Student: The target is the protein with UniProt accession O67189, and the binder is a nanobody.

The target sequence is: METTIFQFQKTFFTKPPKERVFVLHGEEQYLIRTFLSKLKEKYGENYTVLWGDEISEEEFYTALSETSIFGGSKEKAVVIYNFGDFLKKLGRKKKEKERLIKVLRNVKSNYVFIVYDAKLQKQELSSEPLKSVASFGGIVVANRLSKERIKQLVLKKFKEKGINVENDALEYLLQLTGYNLMELKLEVEKLIDYASEKKILTLDEVKRVAFSVSENVNVFEFVDLLLLKDYEKALKVLDSLISFGIHPLQIMKILSSYALKLYTLKRLEEKGEDLNKAMESVGIKNNFLKMKFKSYLKANSKEDLKNLILSLQRIDAFSKLYFQDTVQLLRDFLTSRLEREVVKNTSHGG

The starting design is: QVQLQESGGGLVQPGGSLRLSCAASGFTFSDYEMSWVRQAPGEGREWVSSISSSGGYTYYADSVKGRFTIARDNVKNTLYLLMDSLKSDDTAVYYCAKEDYYWDESGYFDYWGQGTQVTVSS

Co-folded model of the target and the binder:
């Protein structure tokens, strides 16, 4: 079957279809992420994520296997990212594609969601294995919303909360965010909290409260919060980055780069080097970045930075050697650091 | 102000055909999925058919599949339901409904027309 994300979401959670395998794609990625968020909430512990660039062929087929005939009656939701990378690992052999199609056709107890981070072209949808999935499963498209429809969604959200937003304030917010639904959701929620008592939003108030992230969700915001030891906010931003489809290895690369630069700067300071010159020697030439790195140096001792580097190396090694989920390893790292801060703050009041 | 006006209902014999129309105004019609919903006497409302904003995807309840055809004209801002092979069970008031998406919720009907009566009797 072929359908829109609107229709699919309406029917799946009330009267799910007989099909078990679905391809999700489209230009409006926020709508796909909203569907997947509801799916995760529904399935809880039975919600499983597979990364096609990380998982072996055997692990993939094992995750799709039905065990309900012999063990349990509870269905799972299996969500697959980077399916194209998995297909590359299978290579061009016709037998391997036919095996994949046969396995996907025979999914009986579980639901399988193959998630793409873009709108697929007609040629891609007409190629195997997706051509076969269209026949025994479903193709779900999330088309781009118009600017007028996005404006009306934002207005409805404010109206739902009883907040009167001035027209120029609304237009400023829409232009500031570039009509990006993910960014708009975050900013609108902040503005609702701000205006919860007053029930009105003016242009000046929106300018003061709303923050432009014209680069969208930014890995550098996560790195900033982590290096300033705001682990609680860092955890929230990490979840948003993963939900937005940022690959964990990109996060690890940027964080590791910053940690190594900071450690080098600590060593150069101990040798008596001028800090501005030292920063330029590690590629930090922009005045804004210099200001940020000064803040990171103030927040972190040399020993803090050494321990961070070692932790990142362990996360990278565990991801590669044991095929463990990099996202979960990052979450565990941040949770451990947050718990350490709590114990430190309470043990001395005592 | 959103307005939806249905027309084209009437009395028809079993096996007959009707074409319903819905004139839409007060919103950007081509941006929204549209639906037909019906209500038989003494019954709750039953979803009949939906069409995507572009018209590229159509959906039907099992009870009408193969007999009804939904269409839209985004130039004239008009929604259609072509009903063929009508049965007595199709007797109902037929409503045109505007669908919407709401942040973290599935689609819902936020505006309805007045309805047009379809009666199938011998």
């Amino acid at each position: 079957m072929e359908t829109t994300i609107f229709q699919f979401q309406k029917t799946f959670f009330t009267k799910p279809p007989k099909e078990r395998v679905f391809v999700l794609h489209g230009e409006e990625q926020y709508l796909i992420r909203t569907f997947l968020s509801k799916l995760k909430e529904k399935y809880g512990e039975n919600y499983t994520v597979l990364w096609g660039d990380e998982i072996s062929e055997e692990e993939f087929y094992t995750a799709l296997s039905e065990t309900s005939i012999f063990g349990g009656s509870k269905e799972k939701a299996v969500v697959i990212y980077n399916f194209g990378d998995f297909l590359k690992k299978l290579g061009r052999k016709k037998k391997e594609k036919e095996r994949l199609i046969k396995v996907l056709r025979n999914v009986k107890s579980n639901y399988v969601f193959i998630v793409y981070d873009a709108k697929l072209q007609k040629q891609e949808l007409s190629s195997e294995p997706l051509k076969s999935v269209a026949s025994f499963g479903g193709i779900v498209v999330a088309n781009r919303l118009s600017k007028e429809r996005i404006k009306q969604l934002v207005l409805k959200k404010f109206k739902e909360k009883g907040i009167n937003v001035e027209n120029d304030a609304l237009e400023y917010l829409l232009q500031l965010t570039g009509y990006n639904l993910m960014e708009l959701k975050l900013e609108v929620e902040k503005l609702i909290d701000y205006a919860s008592e007053k029930k009105i939003l003016t242009l000046d108030e929106v300018k003061r409260v709303a923050f432009s992230v014209s680069e969208n969700v930014n890995v550098f915001e996560f790195v900033d919060l982590l290096l300033l030891k705001d682990y609680e906010k860092a955890l929230k931003v990490l979840d948003s980055l993963i939900s937005f489809g940022i690959h964990p290895l990109q996060i690890m690369k940027i964080l590791s780069s910053y940690a190594l630069k900071l450690y080098t700067l600590k060593r150069l300071e101990e040798k008596g080097e001028d800090l501005n010159k030292a920063m330029e020697s590690v590629g930090i030439k922009n005045n804004f970045l210099k200001m940020k790195f000064k803040s990171y140096l103030k927040a972190n001792s040399k020993e803090d930075l050494k321990n961070l580097i070692l932790s990142l190396q362990r996360i990278d090694a565990f991801s590669k050697l044991y095929f463990q989920d990099t996202v979960q390893l990052l979450r565990d790292f941040l949770t451990s650091r947050l718990e350490r801060e709590v114990v430190k703050n309470t043990s001395h009041g005592g | 102000q959103v307005q939806l006006q249905e027309s084209g209902g009437g009395l028809v014999q079993p096996g007959g055909s009707l074409r319903l129309s819905c004139a839409a105004s007060g919103f950007t019609f081509s941006d929204y999925e549209m639906s037909w919903v019906r209500q038989a006497p003494g019954e709750g409302r039953e979803w009949v058919s939906s069409i995507s904003s572009s018209g590229g995807y159509t959906y039907y309840a099992d009870s009408v599949k193969g007999r009804f055809t939904i269409a839209r004209d985004n130039v004239k801002n008009t929604l259609y339901l072509l009903m063929d092979s009508l049965k007595s069970d199709d007797t109902a008031v037929y409503y045109c409904a505007k669908e919407d998406y709401y942040w973290d919720e599935s689609g819902y009907f936020d505006y309805w027309g007045q309805g047009t009566q379809v009666t199938v009797s011998s």

How does this design sit on the target?

Tutor: The predictions give it no reliable placement. All structures and effects on binding here come from computation, and none is measured. Residues are numbered sequentially along each chain, not by an antibody scheme. Mutations are always in the binder, and each variant is built on and compared with the best design so far, the baseline.

Student: What does Y108→S do in CDR3?

Tutor: It ranks just as poorly as the start, which remains the baseline. Trading the aromatic ring for a small hydroxyl side chain leaves the nanobody without a settled position, so there are no trustworthy contacts to compare.

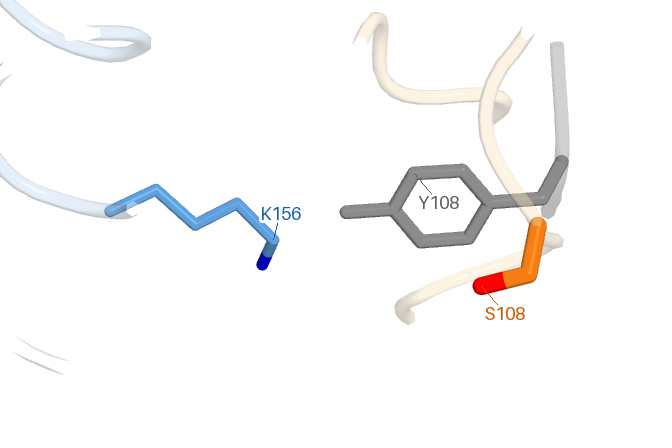
Y108→S, with the old side chain in gray, the new one in orange and target K156 in blue. Only one of the repeated predictions is pictured each time, with dashes for its possible hydrogen bonds; the text counts only contacts that most of the models share.

Student: And D31→S + E33→D in CDR1?

Tutor: That ranks equally poorly and is dropped. One negative charge is removed and another acidic side chain shortened, but the placement stays uncertain.

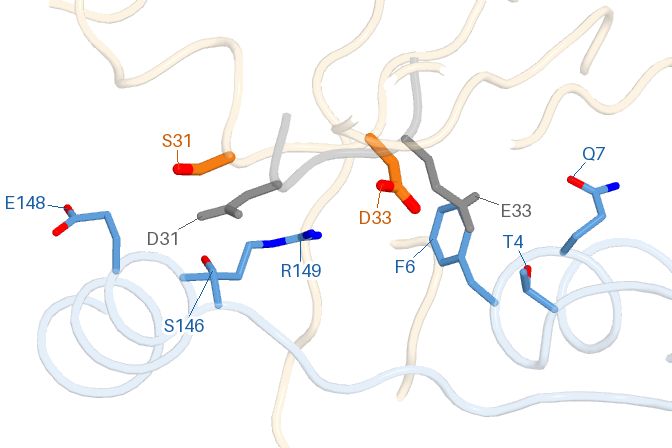
D31→S + E33→D, with target T4, F6, Q7, S146, E148 and R149.

Student: What about E105→F + Y108→S in CDR3?

Tutor: Again it ranks no higher than the start. The loop gains a hydrophobic ring at one position and loses a ring at another, with no dependable interface emerging.

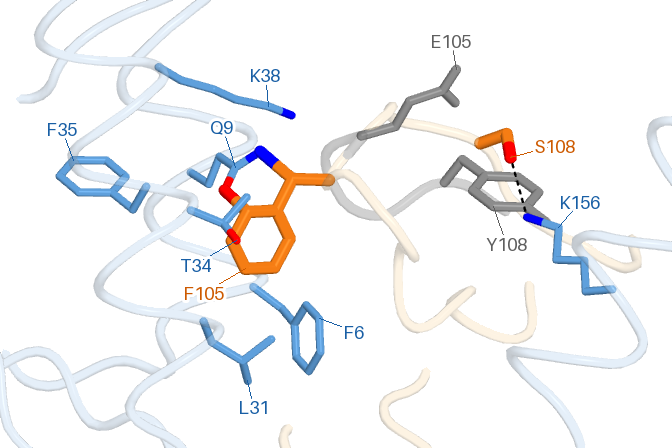
E105→F + Y108→S, with target residues including F6, L31, T34 and K156.

Student: How does E105→F + G107→A fare in the same loop?

Tutor: It is predicted to bind far more tightly and becomes the baseline. There is now a defined pose. Binder F105 nestles against target F6, Y30, L31, T34 and L153, and its backbone hydrogen-bonds to target Q9. Binder A107 rests against target K10.

That largely hydrophobic patch plausibly suits phenylalanine better than charged glutamate, and alanine may steady the loop, being less flexible than glycine. Still, F105 brings no gain alongside Y108→S, and A107 is not tested alone, so the credit belongs to the pair.

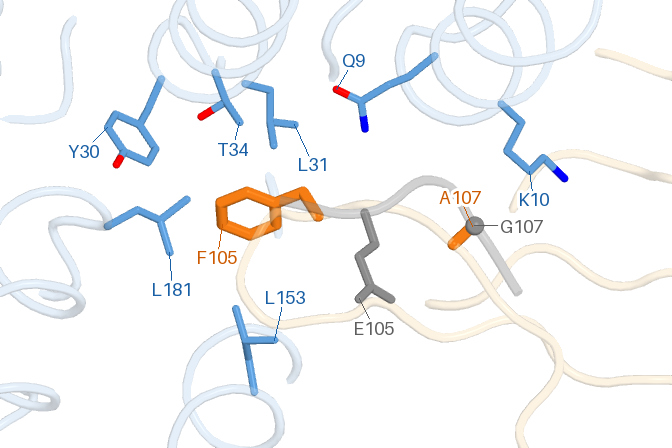
E105→F + G107→A, with target Q9, K10, Y30, L31, T34, L153 and L181.

Student: What happens with Y101→F + D104→E, also in CDR3?

Tutor: It probably ranks lower, so the baseline stays. Binder Y101 lies against target F6 and R149, and F101 adds target L31 and L153. At binder position 104, the longer glutamate switches the salt bridge from target K38 to K157. Meanwhile binder F105 loses its packing with target Y30 and L153. Disturbing that patch may be the cost, though this variant alone cannot say which mutation is responsible.

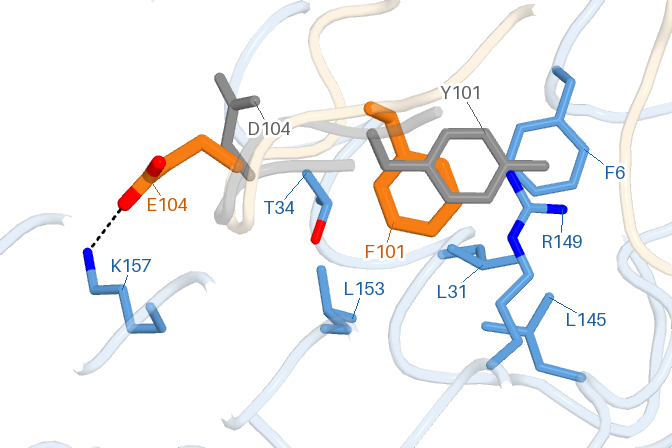
Y101→F + D104→E, with target residues including F6, L31, R149, L153 and K157.

Student: And E99→Y + Y101→M + S106→Q in that loop?

Tutor: This variant is predicted to bind more weakly and is set aside. Binder E99 has a salt bridge with target K10, which Y99 gives up for contacts with target F6, Q7 and R149. Binder M101 keeps target F6 but trades R149 for L145 and L153, while binder Q106 hydrogen-bonds to target K38, which serine only grazes. Losing a charge pair and swapping a rigid ring for a flexible chain may outweigh those additions.

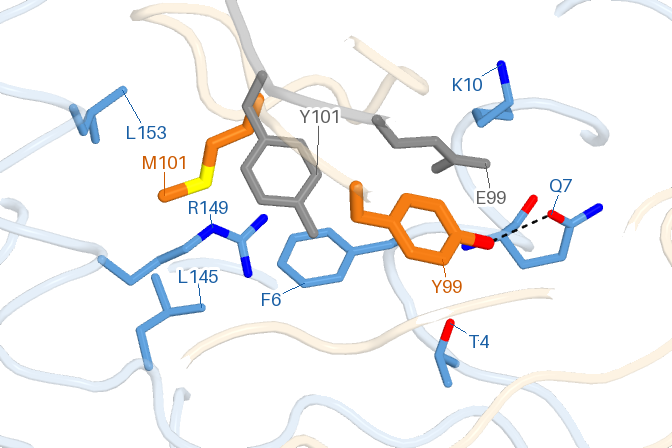
E99→Y + Y101→M, with target residues including F6, Q7, K10, L145 and R149.

Student: What does Y102→D do on its own?

Tutor: It ranks about the same and is not kept. Either side chain at this CDR3 position only brushes target L153, which may be why such a different chemistry matters so little.

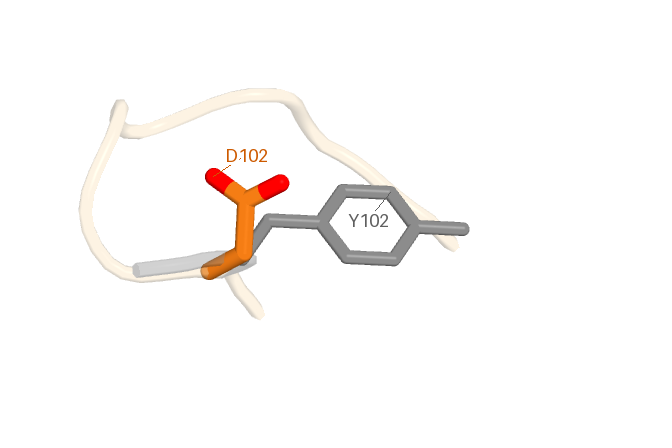
Y102→D, with no target residue close enough to be drawn.

Student: How about D104→E + S106→T + A107→S, further along CDR3?

Tutor: Predicted binding is essentially unchanged, and the baseline holds. Binder E104 exchanges the salt bridge to target K38 for one to K185, but also approaches the negative charge of target E189. Binder T106 gains a hydrogen bond to target K38, and binder S107 leans on target K10 as alanine does. The gains and the repulsion may cancel.

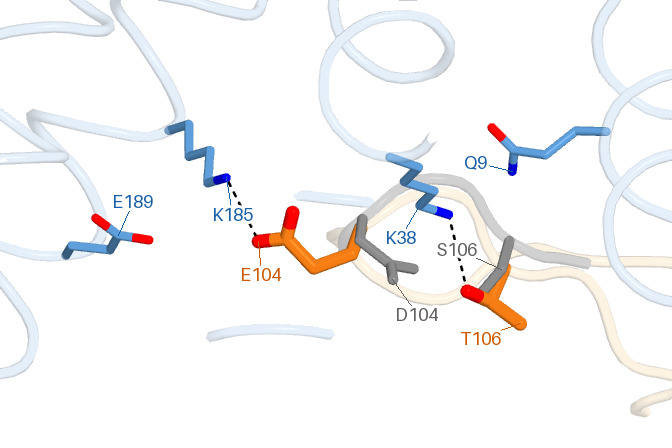
D104→E + S106→T, with target Q9, K38, K185 and E189.

Student: And Y101→F by itself?

Tutor: It ranks higher and becomes the baseline. Without its hydroxyl, the ring keeps target F6 and R149 and adds L145 and L153, although the backbone hydrogen bond to target K156 drops out. Elsewhere, binder D100 gains a salt bridge to target R149, and binder E33 a hydrogen bond to target T4.

A wholly nonpolar ring seems to suit those leucines. The result also points to D104→E as the liability when paired with F101, even though it is tolerated in the preceding variant.

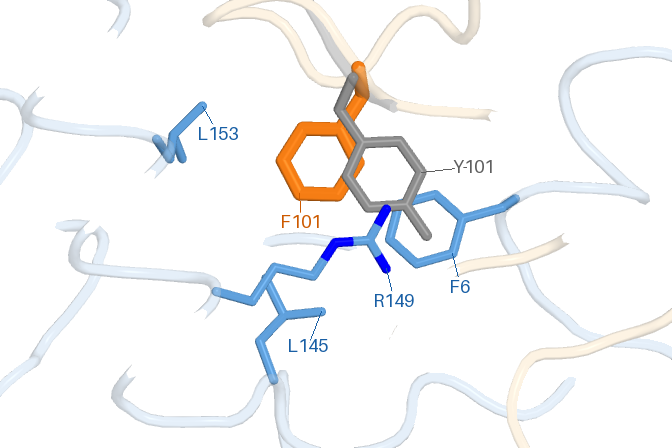
Y101→F, with target F6, L145, R149 and L153.

Student: What comes of Y57→E + D104→E, in CDR2 and CDR3?

Tutor: It is predicted to bind far more weakly, so neither is kept. In the baseline, binder Y57 covers target E2, T3, T4 and V141, while binder D104 makes only glancing contact with target T34 and K38. The variant has no reliable pose. Replacing a broad ring with a negative charge beside target E2 is a plausible cause, but D104→E may contribute.

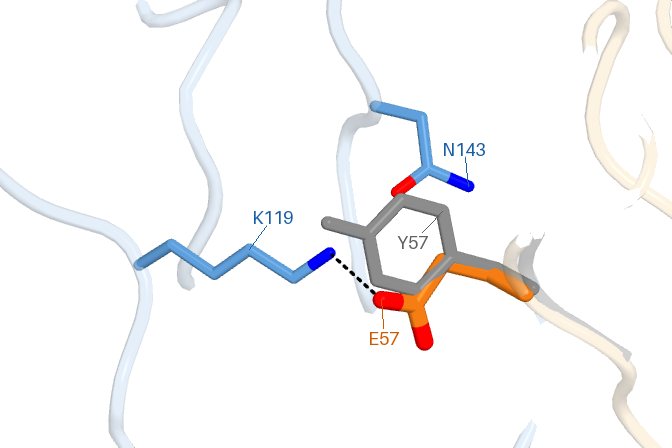
Y57→E, with target K119 and N143.

Student: And W103→H + A107→W in CDR3?

Tutor: That ranks far lower and is discarded. Binder W103 spans target L153, V154, K157, K185 and V188 and hydrogen-bonds to E189, while binder A107 sits against target K10. After the mutations, the nanobody cannot be placed with confidence. Histidine may be too small and polar to cover that surface, tryptophan may crowd position 107, or both.

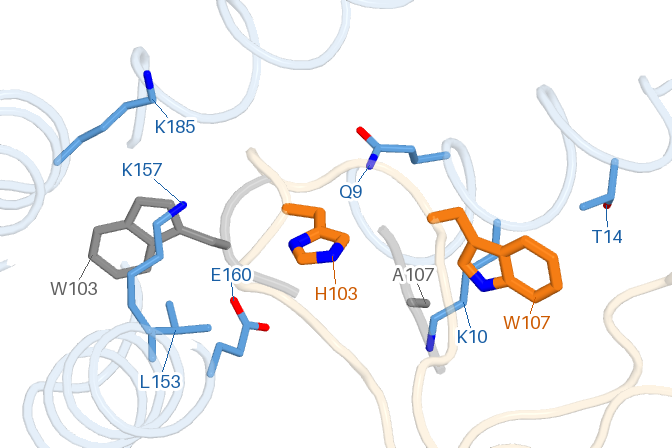
W103→H + A107→W, with target residues including Q9, K10, L153, K157 and K185.

Student: What about D31→S + Y32→H + S50→Y, across CDR1 and CDR2?

Tutor: It ranks about level with the baseline, which stays. Binder S50 scarcely reaches target Q7 and K10, whereas Y50 lies against target T4 and Q7 and hydrogen-bonds to T4. Binder S31 loses aspartate's hydrogen bond to target S146 but packs against R149, as binder position 32 does with either ring. Binder E33 gains a salt bridge to target R149, yet binder E33 and Y59 lose hydrogen bonds to the target's first strand. It looks like an even trade.

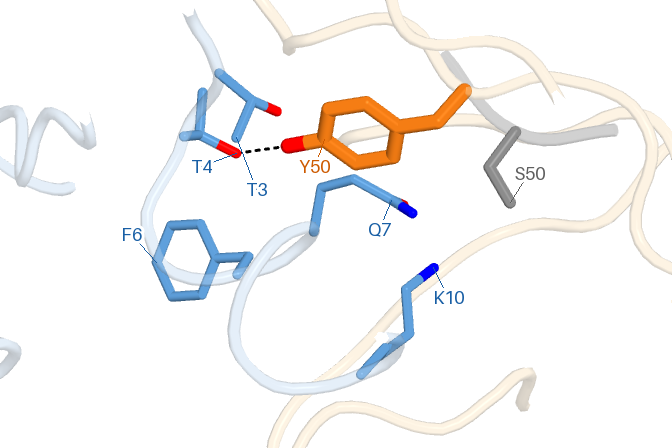
S50→Y, with target T3, T4, F6, Q7 and K10.

Student: And D31→S + S50→Y + S106→T, one in each CDR?

Tutor: This is predicted to bind more tightly, and all three enter the baseline. Binder Y50 again reaches target T4 and Q7, with the same exchanges at binder E33 and Y59. Here binder S31 preserves the hydrogen bonds to target S146 and R149. Binder T106 hydrogen-bonds to target K38, as serine does in the outgoing baseline.

Relative to the previous variant, this one retains Y32 and adds T106. The larger ring may support CDR1, or branched threonine may steady CDR3, but the contacts do not settle which matters.

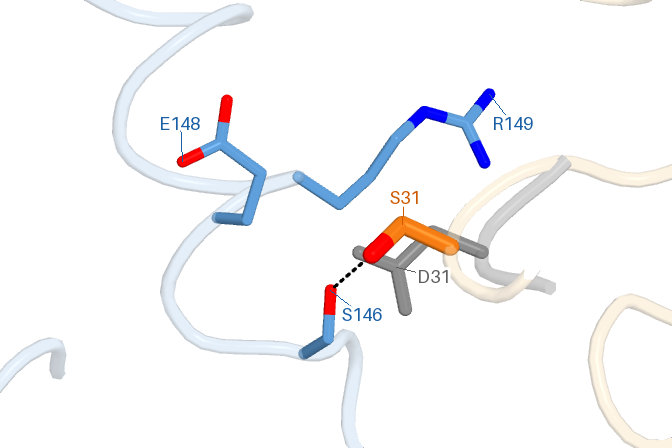
D31→S, with target S146, E148 and R149.

Student: What does T58→N + Y59→H + W103→Q do, in CDR2 and CDR3?

Tutor: It ranks far lower, leaving the baseline in place. Binder T58 hardly meets target E2, but binder Y59 rests on target M1, T3 and Q7, and binder W103 covers its broad helical site. With the mutations, no dependable pose remains. Both variants replacing W103 lose their placement, suggesting that its large ring matters, though neither changes it alone.

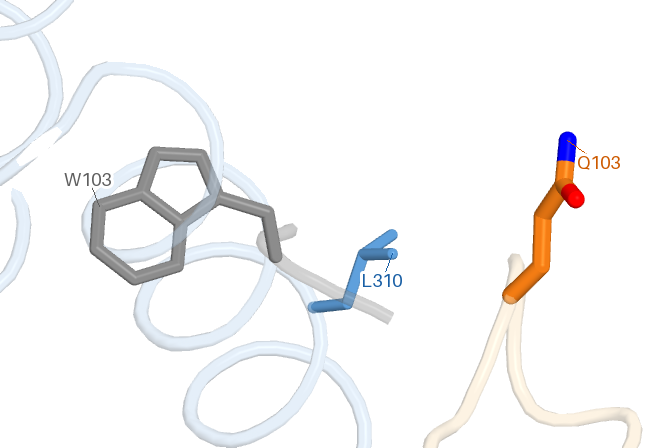
W103→Q, with the old binder laid onto the new pose and target L310 drawn.

Student: Which design comes out best overall?

Tutor: The one carrying D31→S + S50→Y + Y101→F + E105→F + S106→T + G107→A. It ranks far higher than the start, and its predicted interface is moderately confident.

Its sequence is: QVQLQESGGGLVQPGGSLRLSCAASGFTFSSYEMSWVRQAPGEGREWVSYISSSGGYTYYADSVKGRFTIARDNVKNTLYLLMDSLKSDDTAVYYCAKEDFYWDFTAYFDYWGQGTQVTVSS

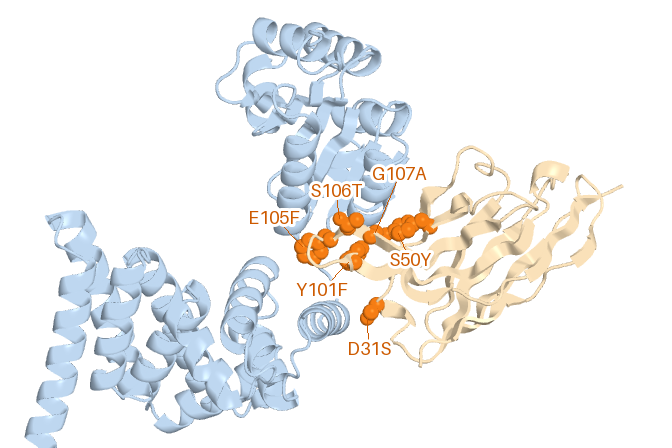
The whole final complex, with the target in pale blue, the binder in pale orange and side chains that differ from the start as orange spheres.

Student: So what does this target want from a binder?

Tutor: The predictions favor an aromatic CDR3 against the target's helices. Binder F101 meets target F6, L145 and R149, and is the one gain isolated by a single mutation. Binder F105, introduced with a small alanine at 107, occupies the patch around target Y30, L31 and L153. Binder W103 covers the surface around target V154 and V188. In CDR2, tyrosines at 50, 57 and 59 lie along the target's N-terminal residues.

Around those rings, the favored design pairs acids with positive charges: binder E33 with target R149, binder E99 with target K10, and binder D100 with target R149 and K156. Small hydroxyl side chains at binder 31 and 106 hydrogen-bond to target S146 and K38, respectively.

The predictions argue against smaller polar residues at binder 103, an acid at 57, great bulk at 107 and giving up the charge at 99, though each warning comes from combined mutations. Alongside F101, they also favor keeping the shorter aspartate at 104.